# Designing a nanobody against an XRE family transcriptional regulator

The target is an XRE family transcriptional regulator from Enterobacterales, possibly a single domain of it.

Target sequence: MLKSSEVKLAKIIADLAIFLEFTSEELLDPDAAVEAMEQVAAELQLLDDEERSNLANIFIDLSNEYEGDKSEYVRDLPESLGLI

Starting nanobody, numbered sequentially along the chain: QVQLQESGGGLVQAGGSLRLSCAASGRASRAYNMGWFRKAPGKEREFVAAITKTRGITYYADSVKGRFAFSRDNAKNTVYLQMNSLKPEDTAVYYCVAGFLFSRVRSPEEEYDYWGQGTQVTVSS

In silico complex, binder last:
Amino acid sequence: MLKSSEVKLAKIIADLAIFLEFTSEELLDPDAAVEAMEQVAAELQLLDDEERSNLANIFIDLSNEYEGDKSEYVRDLPESLGLI
Amino acid sequence: QVQLQESGGGLVQAGGSLRLSCAASGRASRAYNMGWFRKAPGKEREFVAAITKTRGITYYADSVKGRFAFSRDNAKNTVYLQMNSLKPEDTAVYYCVAGFLFSRVRSPEEEYDYWGQGTQVTVSS
Repeated sequence: MLKSSEVKLAKIIADLAIFLEFTSEELLDPDAAVEAMEQVAAELQLLDDEERSNLANIFIDLSNEYEGDKSEYVRDLPESLGLI
Repeated sequence: QVQLQESGGGLVQAGGSLRLSCAASGRASRAYNMGWFRKAPGKEREFVAAITKTRGITYYADSVKGRFAFSRDNAKNTVYLQMNSLKPEDTAVYYCVAGFLFSRVRSPEEEYDYWGQGTQVTVSS
């Protein structure tokens, strides 16, 4: 049973990742954005196998709360973050 | 199990143009980054260009910037490398690559999960 706080934290991560990915390169350096996500991924990969699997499932479920390219991006987060 | 299929290589005169294509299938079609590396005889494999999936942000090696243009057609799961003003030093086998993990797109070749078989580009003087 996943806790409400885990889902809220995952949503915050997804929303920040979306900001980093979808903000125009004129406003945000794409290399800096990817570097930030590399650091997030490195921390999340310290989770154990069960924790990574649970988080991956949360992101997949959360993807349904977004539309278009953002939904697809969130659905792919488990692989891009190295959780699976 | 070829998930990246290159095409469009060949022989061209210096100053000429070629357009490389790479069709992605299976898992490779969902990759975060796609790109091109090249291997010339007697040289190490080198980065050429990369493009991100969602925003299509392109990155180029200094040696090709201004001459090569990289684009992505997500509906066809295909990327294109337009190579203009070709020089003999552009002669190489060009490899399409795809990577899932967040990484700087100018990163070492180790960060790409899928590699195509390569297509030969030969630029004669």

All structures here are computed, and the effect of each replacement is inferred from a predicted interface rather than measured.

## The CDR2 and CDR3 loops

For the L101R variant, predicted affinity stays level with that of the starting design, the first incumbent. Neither settles into a reliable pose, so we cannot say what this CDR3 position touches as leucine or as arginine. The incumbent stays.

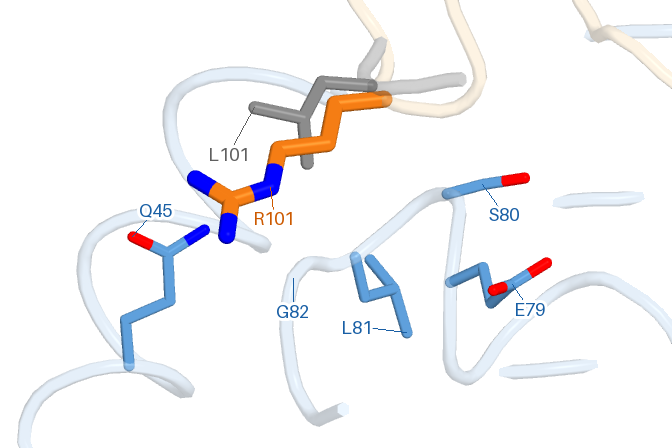
L101R beside target Q45 and E79 to G82, with the old side chain gray, the new one orange and target residues blue. The close-ups each come from a single predicted structure, whose polar contacts are dashed; some don't hold up in repeat predictions, and the text doesn't count them.

Carrying Y59I, the binder is impaired in predicted binding. The replacement removes an aromatic ring and a hydroxyl from CDR2, but with the pose still uncertain, no particular contact can be blamed. Y59 stays.

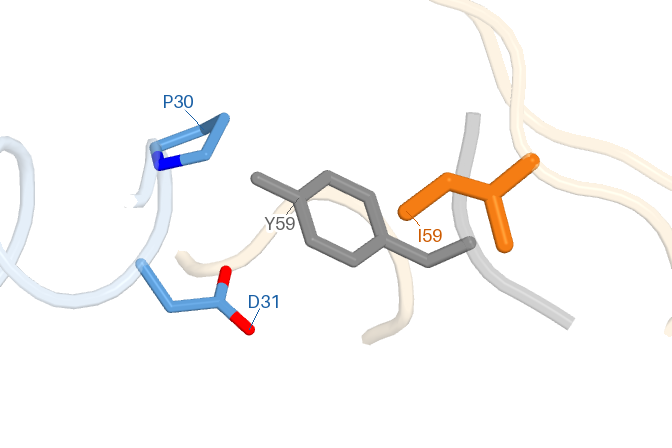
Y59I near target P30 and D31.

The R55M variant is predicted to bind worse and is dropped. Again there is no trustworthy pose. The target is acidic, so losing a positive charge from CDR2 is a plausible cost, though only an inferred one.

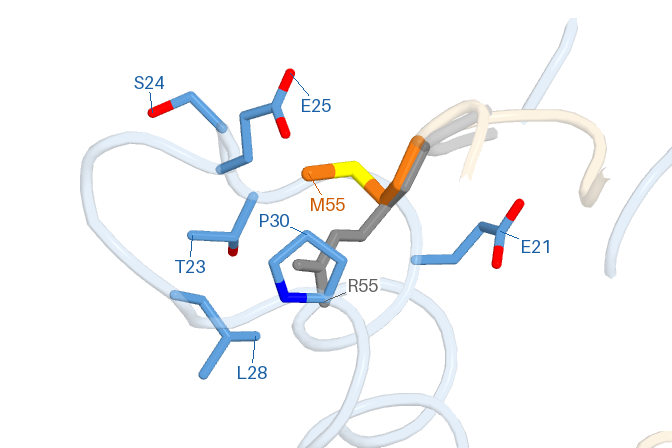
R55M near target E21, T23 to E25, L28 and P30, with the old binder laid onto the new pose.

For the F100L/R106Y variant, predicted affinity rises sharply, and it becomes the incumbent. A confident pose now emerges, in which binder L100 grazes target E79 and S80, while Y106 makes no consistent contact. Such sparse contacts do not explain the gain. The pair may help CDR3 adopt a suitable shape, but this comparison cannot divide the credit.

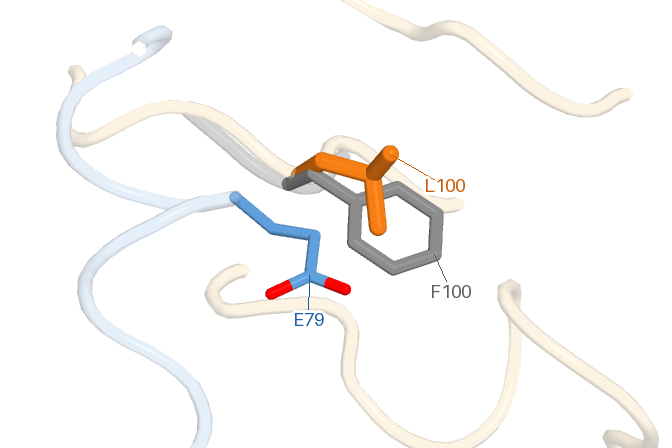
F100L, from the F100L/R106Y variant, beside target E79.

## Around target E79 and E21

Carrying L101Y, the binder is expected to bind less well, so L101 stays. The leucine lightly brushes target Q45 and E79 to G82, whereas the tyrosine rests against G82 alone. Elsewhere, binder I57 leaves target P30, and binder R30 moves away from the like charge of target R75. Changes so far apart suggest that the larger ring shifts the whole binder.

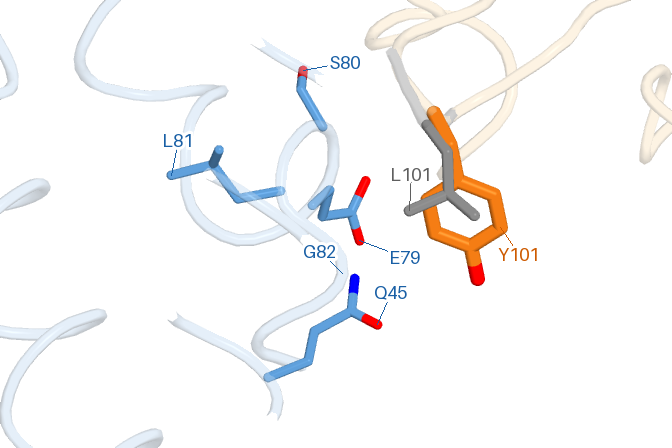
L101Y beside target Q45 and E79 to G82.

The Y32F variant is a drop, with weaker predicted binding. In CDR1, Y32 hydrogen-bonds to target E21 and lies against both E21 and V34. Phenylalanine keeps only the V34 contact. Since the two side chains differ by just a hydroxyl, that group's bond to the glutamate is the likely source of tyrosine's advantage.

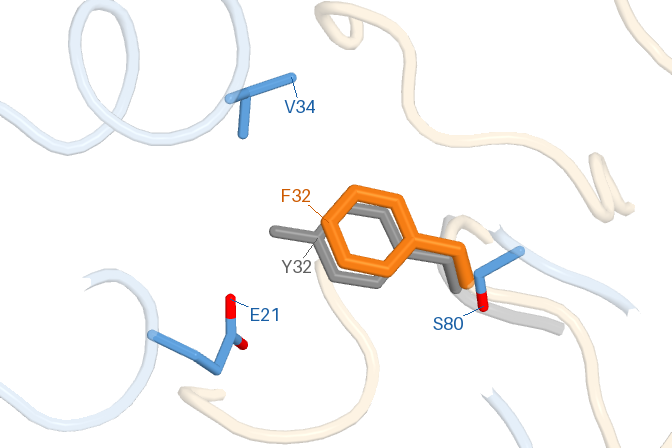
Y32F among target E21, V34 and S80.

For the L100Y variant, modelled affinity falls, and L100 is retained. Tyrosine presses on target E79 where leucine only skimmed it, and binder R55 and Y59 gain packing against target S24 and D31. However, binder R27 loses its hydrogen bond to the backbone of target I84. Added contact need not help if it disturbs an interaction elsewhere.

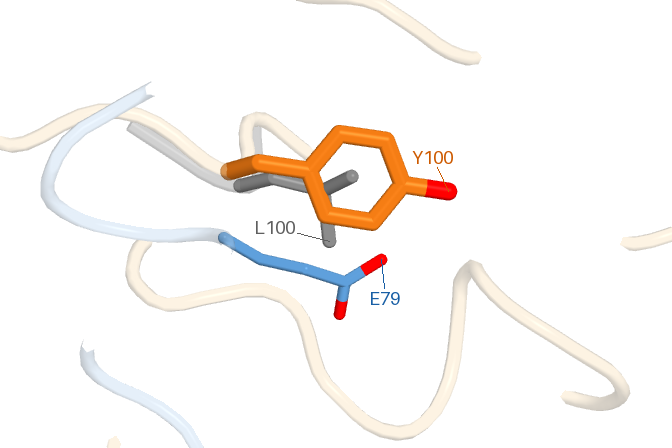
L100Y beside target E79.

## The later stretch of CDR3

Carrying E111V, the binder is improved in predicted binding and becomes the incumbent. Neither side chain keeps contact with the target, and the salt bridges from binder R27 to target E79 and from binder R30 to target D76 disappear. The contacts therefore do not explain the result. Removing a negative charge may ease the approach to an acidic surface.

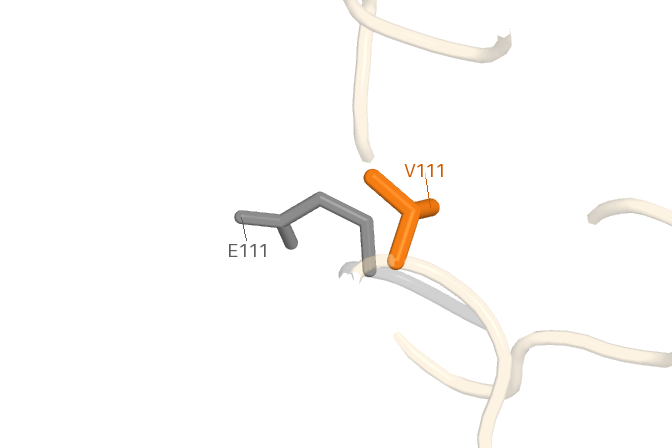
E111V, with no target residue close enough to draw.

The P108N variant is a keeper, predicted to bind better, and takes over as incumbent. Position 108 stays clear of the target before and after, but binder R104 now leans on target V34. Proline restricts the backbone, so replacing it may let the loop seat R104 more comfortably.

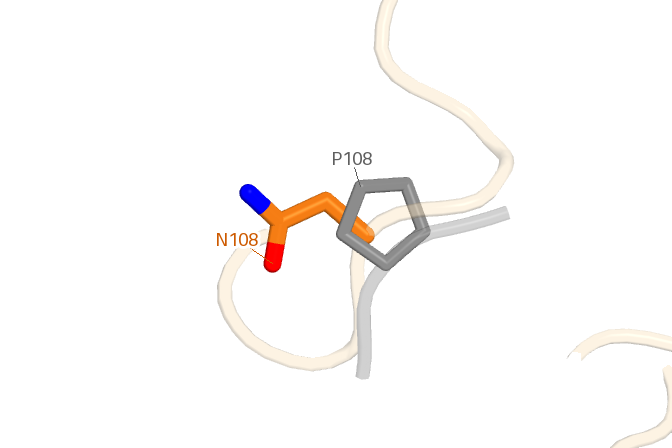
P108N, with no target residue near enough to show.

## CDR3 against the target helices

For the F102L/R104K variant, predicted affinity falls steeply, and the incumbent stands. Binder F102 nestles among target M37, Y73, L77, S80 and L81, a largely hydrophobic pocket. Leucine keeps M37, S80 and the backbone hydrogen bond to S80, and picks up E38, but loses Y73, L77 and L81.

At position 104, lysine gives up packing on target E38 and gains a salt bridge to E35. Binder R27, Y32 and L101 also add contacts, with target E79, S80 and L81 respectively. The underfilled pocket is the natural suspect, although the two replacements are not separated here.

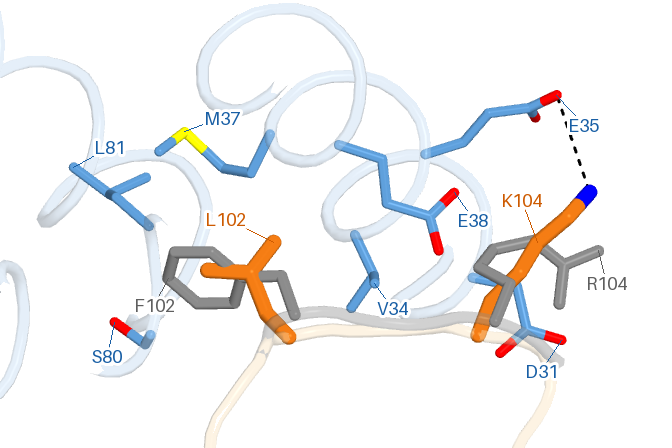
F102L/R104K among target D31, V34, E35, M37, E38, S80 and L81.

Carrying L100F, the binder is greatly impaired in predicted binding, so leucine stays. As with tyrosine, the ring bears on target E79 and binder R27 loses its bond to target I84. This variant restores the starting residue alone, which suggests that F100L supplied much of the earlier paired gain.

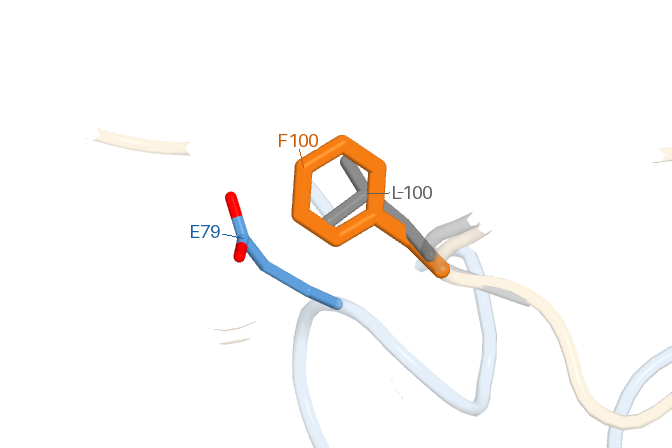
L100F beside target E79.

## Near target P30

The I57L variant brings neither gain nor loss in predicted binding, and I57 is retained. Both isomers lie against target P30, so either aliphatic shape seems adequate. Binder R55 loses packing on target E21 and F22 without evident cost.

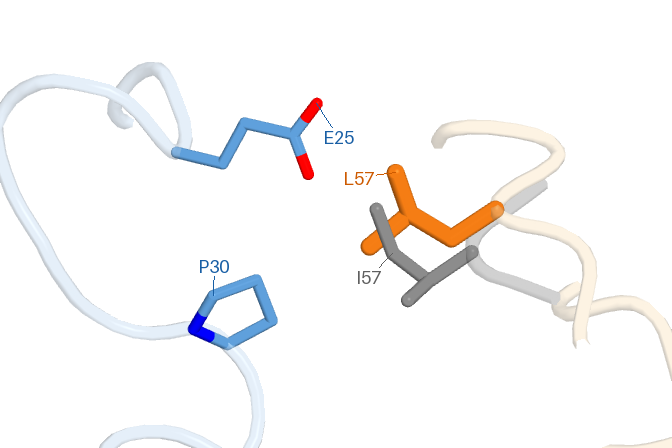
I57L near target E25 and P30.

## Around target S80 and L81

For the L100I/F102L variant, computed affinity drops a long way, and neither replacement is kept. I100 presses on target E79, and the bond from binder R27 to target I84 is lost again. L102 holds target M37, S80 and L81 but falls short of Y73 and L77. Binder R30 and Y32 also lose packing on target E79 and V34.

Either replacement could be responsible. Isoleucine is no larger than leucine, so if position 100 contributes, shape matters there as well as size.

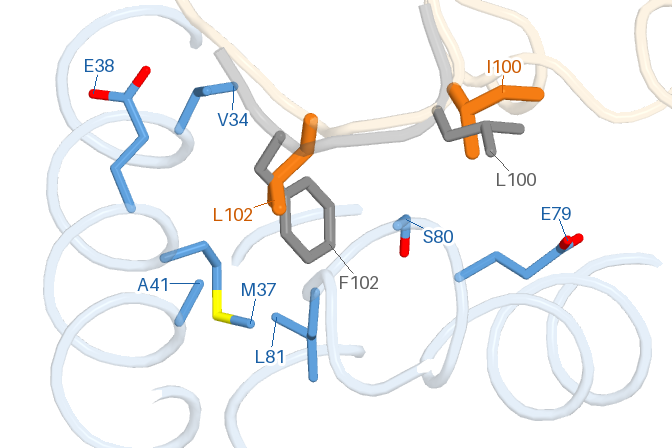
L100I/F102L among target V34, M37, E38, A41 and E79 to L81.

## CDR2 and the target's E72 to D76 stretch

Carrying T54Y, the binder is improved in predicted binding and becomes the incumbent. Threonine touches target E21 and F22. Tyrosine keeps those contacts, extends to E72, Y73 and D76, and hydrogen-bonds to D76, while binder R55 loses its packing on target E21. A broad ring with a polar tip seems well suited to this mixed aromatic and acidic patch.

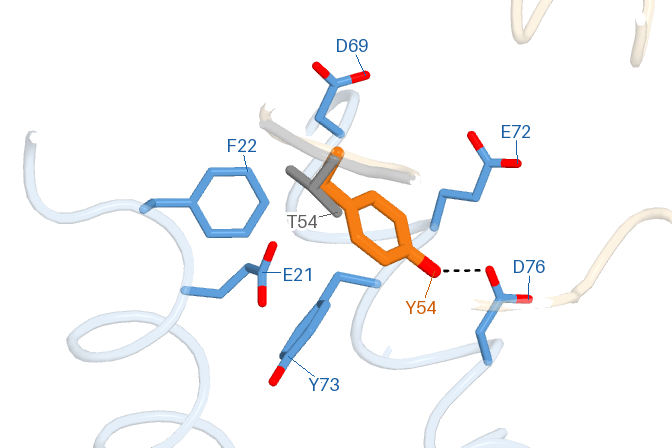
T54Y among target E21, F22, D69, E72, Y73 and D76.

## CDR3 beside target D31 to E38

The Y106L variant is predicted to bind about as well as the incumbent, which stays. Y106 only grazes target D31, and leucine makes no lasting contact. Binder Y54 gains a hydrogen bond to the backbone of target E72 and binder R104 gains packing on target E38, while binder R30 loses packing on target D76. The ring at 106 appears dispensable.

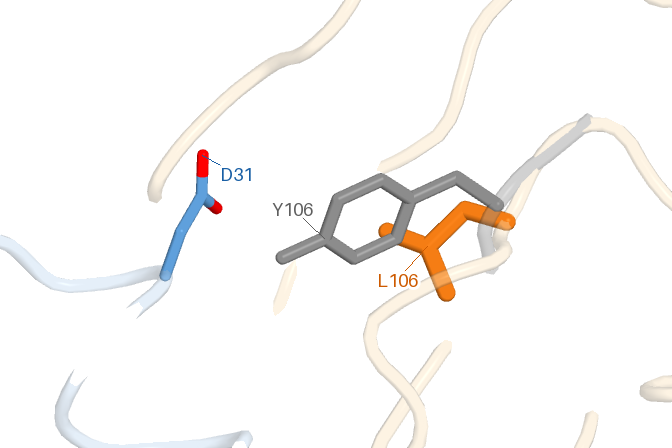
Y106L near target D31.

For the R104K variant, predicted affinity stays level, and R104 is retained. Both residues lie along target V34 and E35, form a salt bridge with E35, and make a backbone hydrogen bond to E38. Either long, positive side chain seems to serve. Although the incumbent has changed since F102L/R104K, this points to F102L as the main cause of that variant's large loss.

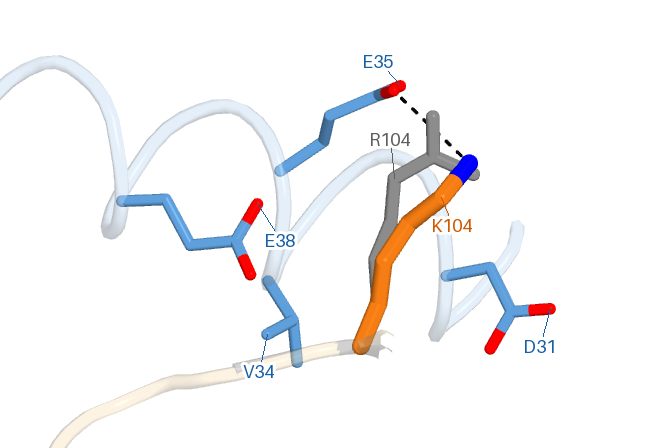
R104K among target D31, V34, E35 and E38.

## What the target wants from a binder

The best design carries T54Y/F100L/R106Y/P108N/E111V. It has a confidently modelled interface and is predicted to bind far better than the start.

Final sequence: QVQLQESGGGLVQAGGSLRLSCAASGRASRAYNMGWFRKAPGKEREFVAAITKYRGITYYADSVKGRFAFSRDNAKNTVYLQMNSLKPEDTAVYYCVAGLLFSRVYSNEEVYDYWGQGTQVTVSS

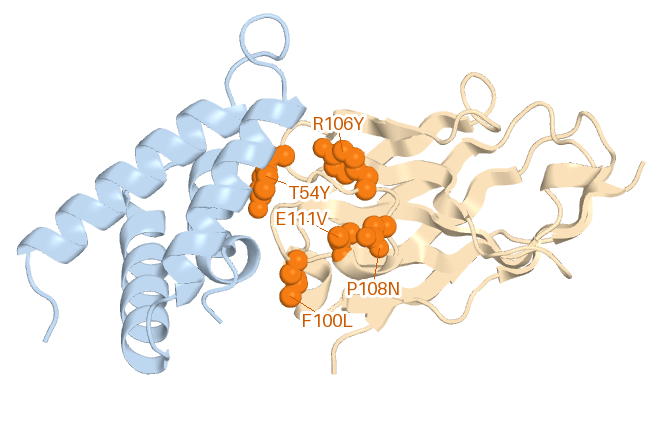
The whole final complex, with the target pale blue, the binder pale orange and side chains that differ from the start as orange spheres.

The predictions favor an aromatic anchor surrounded by polar and positive groups. Binder F102 fills the pocket formed by target M37, Y73, L77 and L81. Tyrosines at binder positions 32 and 54 combine packing with hydrogen bonds to target E21 and D76, and binder Y59 bonds to target D31. At binder position 57, isoleucine or leucine covers target P30.

Positive side chains suit the acidic surroundings. Arginine or lysine at 104 pairs with target E35. In the final model, binder R30 pairs with target D76 and E79, and binder K53 with target E72 and D76, though neither position was varied. Binder R55 bonds to the target backbone at E21 and T23, and binder R27 does so at I84.

Within CDR3, the predictions favor leucine at 100, asparagine over proline at 108 and valine over glutamate at 111, although these residues make little or no contact. They argue against aromatic rings at 100, tyrosine at 101, shrinking F102 to leucine, removing the hydroxyl of Y32, and replacing R55 or Y59 with the nonpolar residues tried.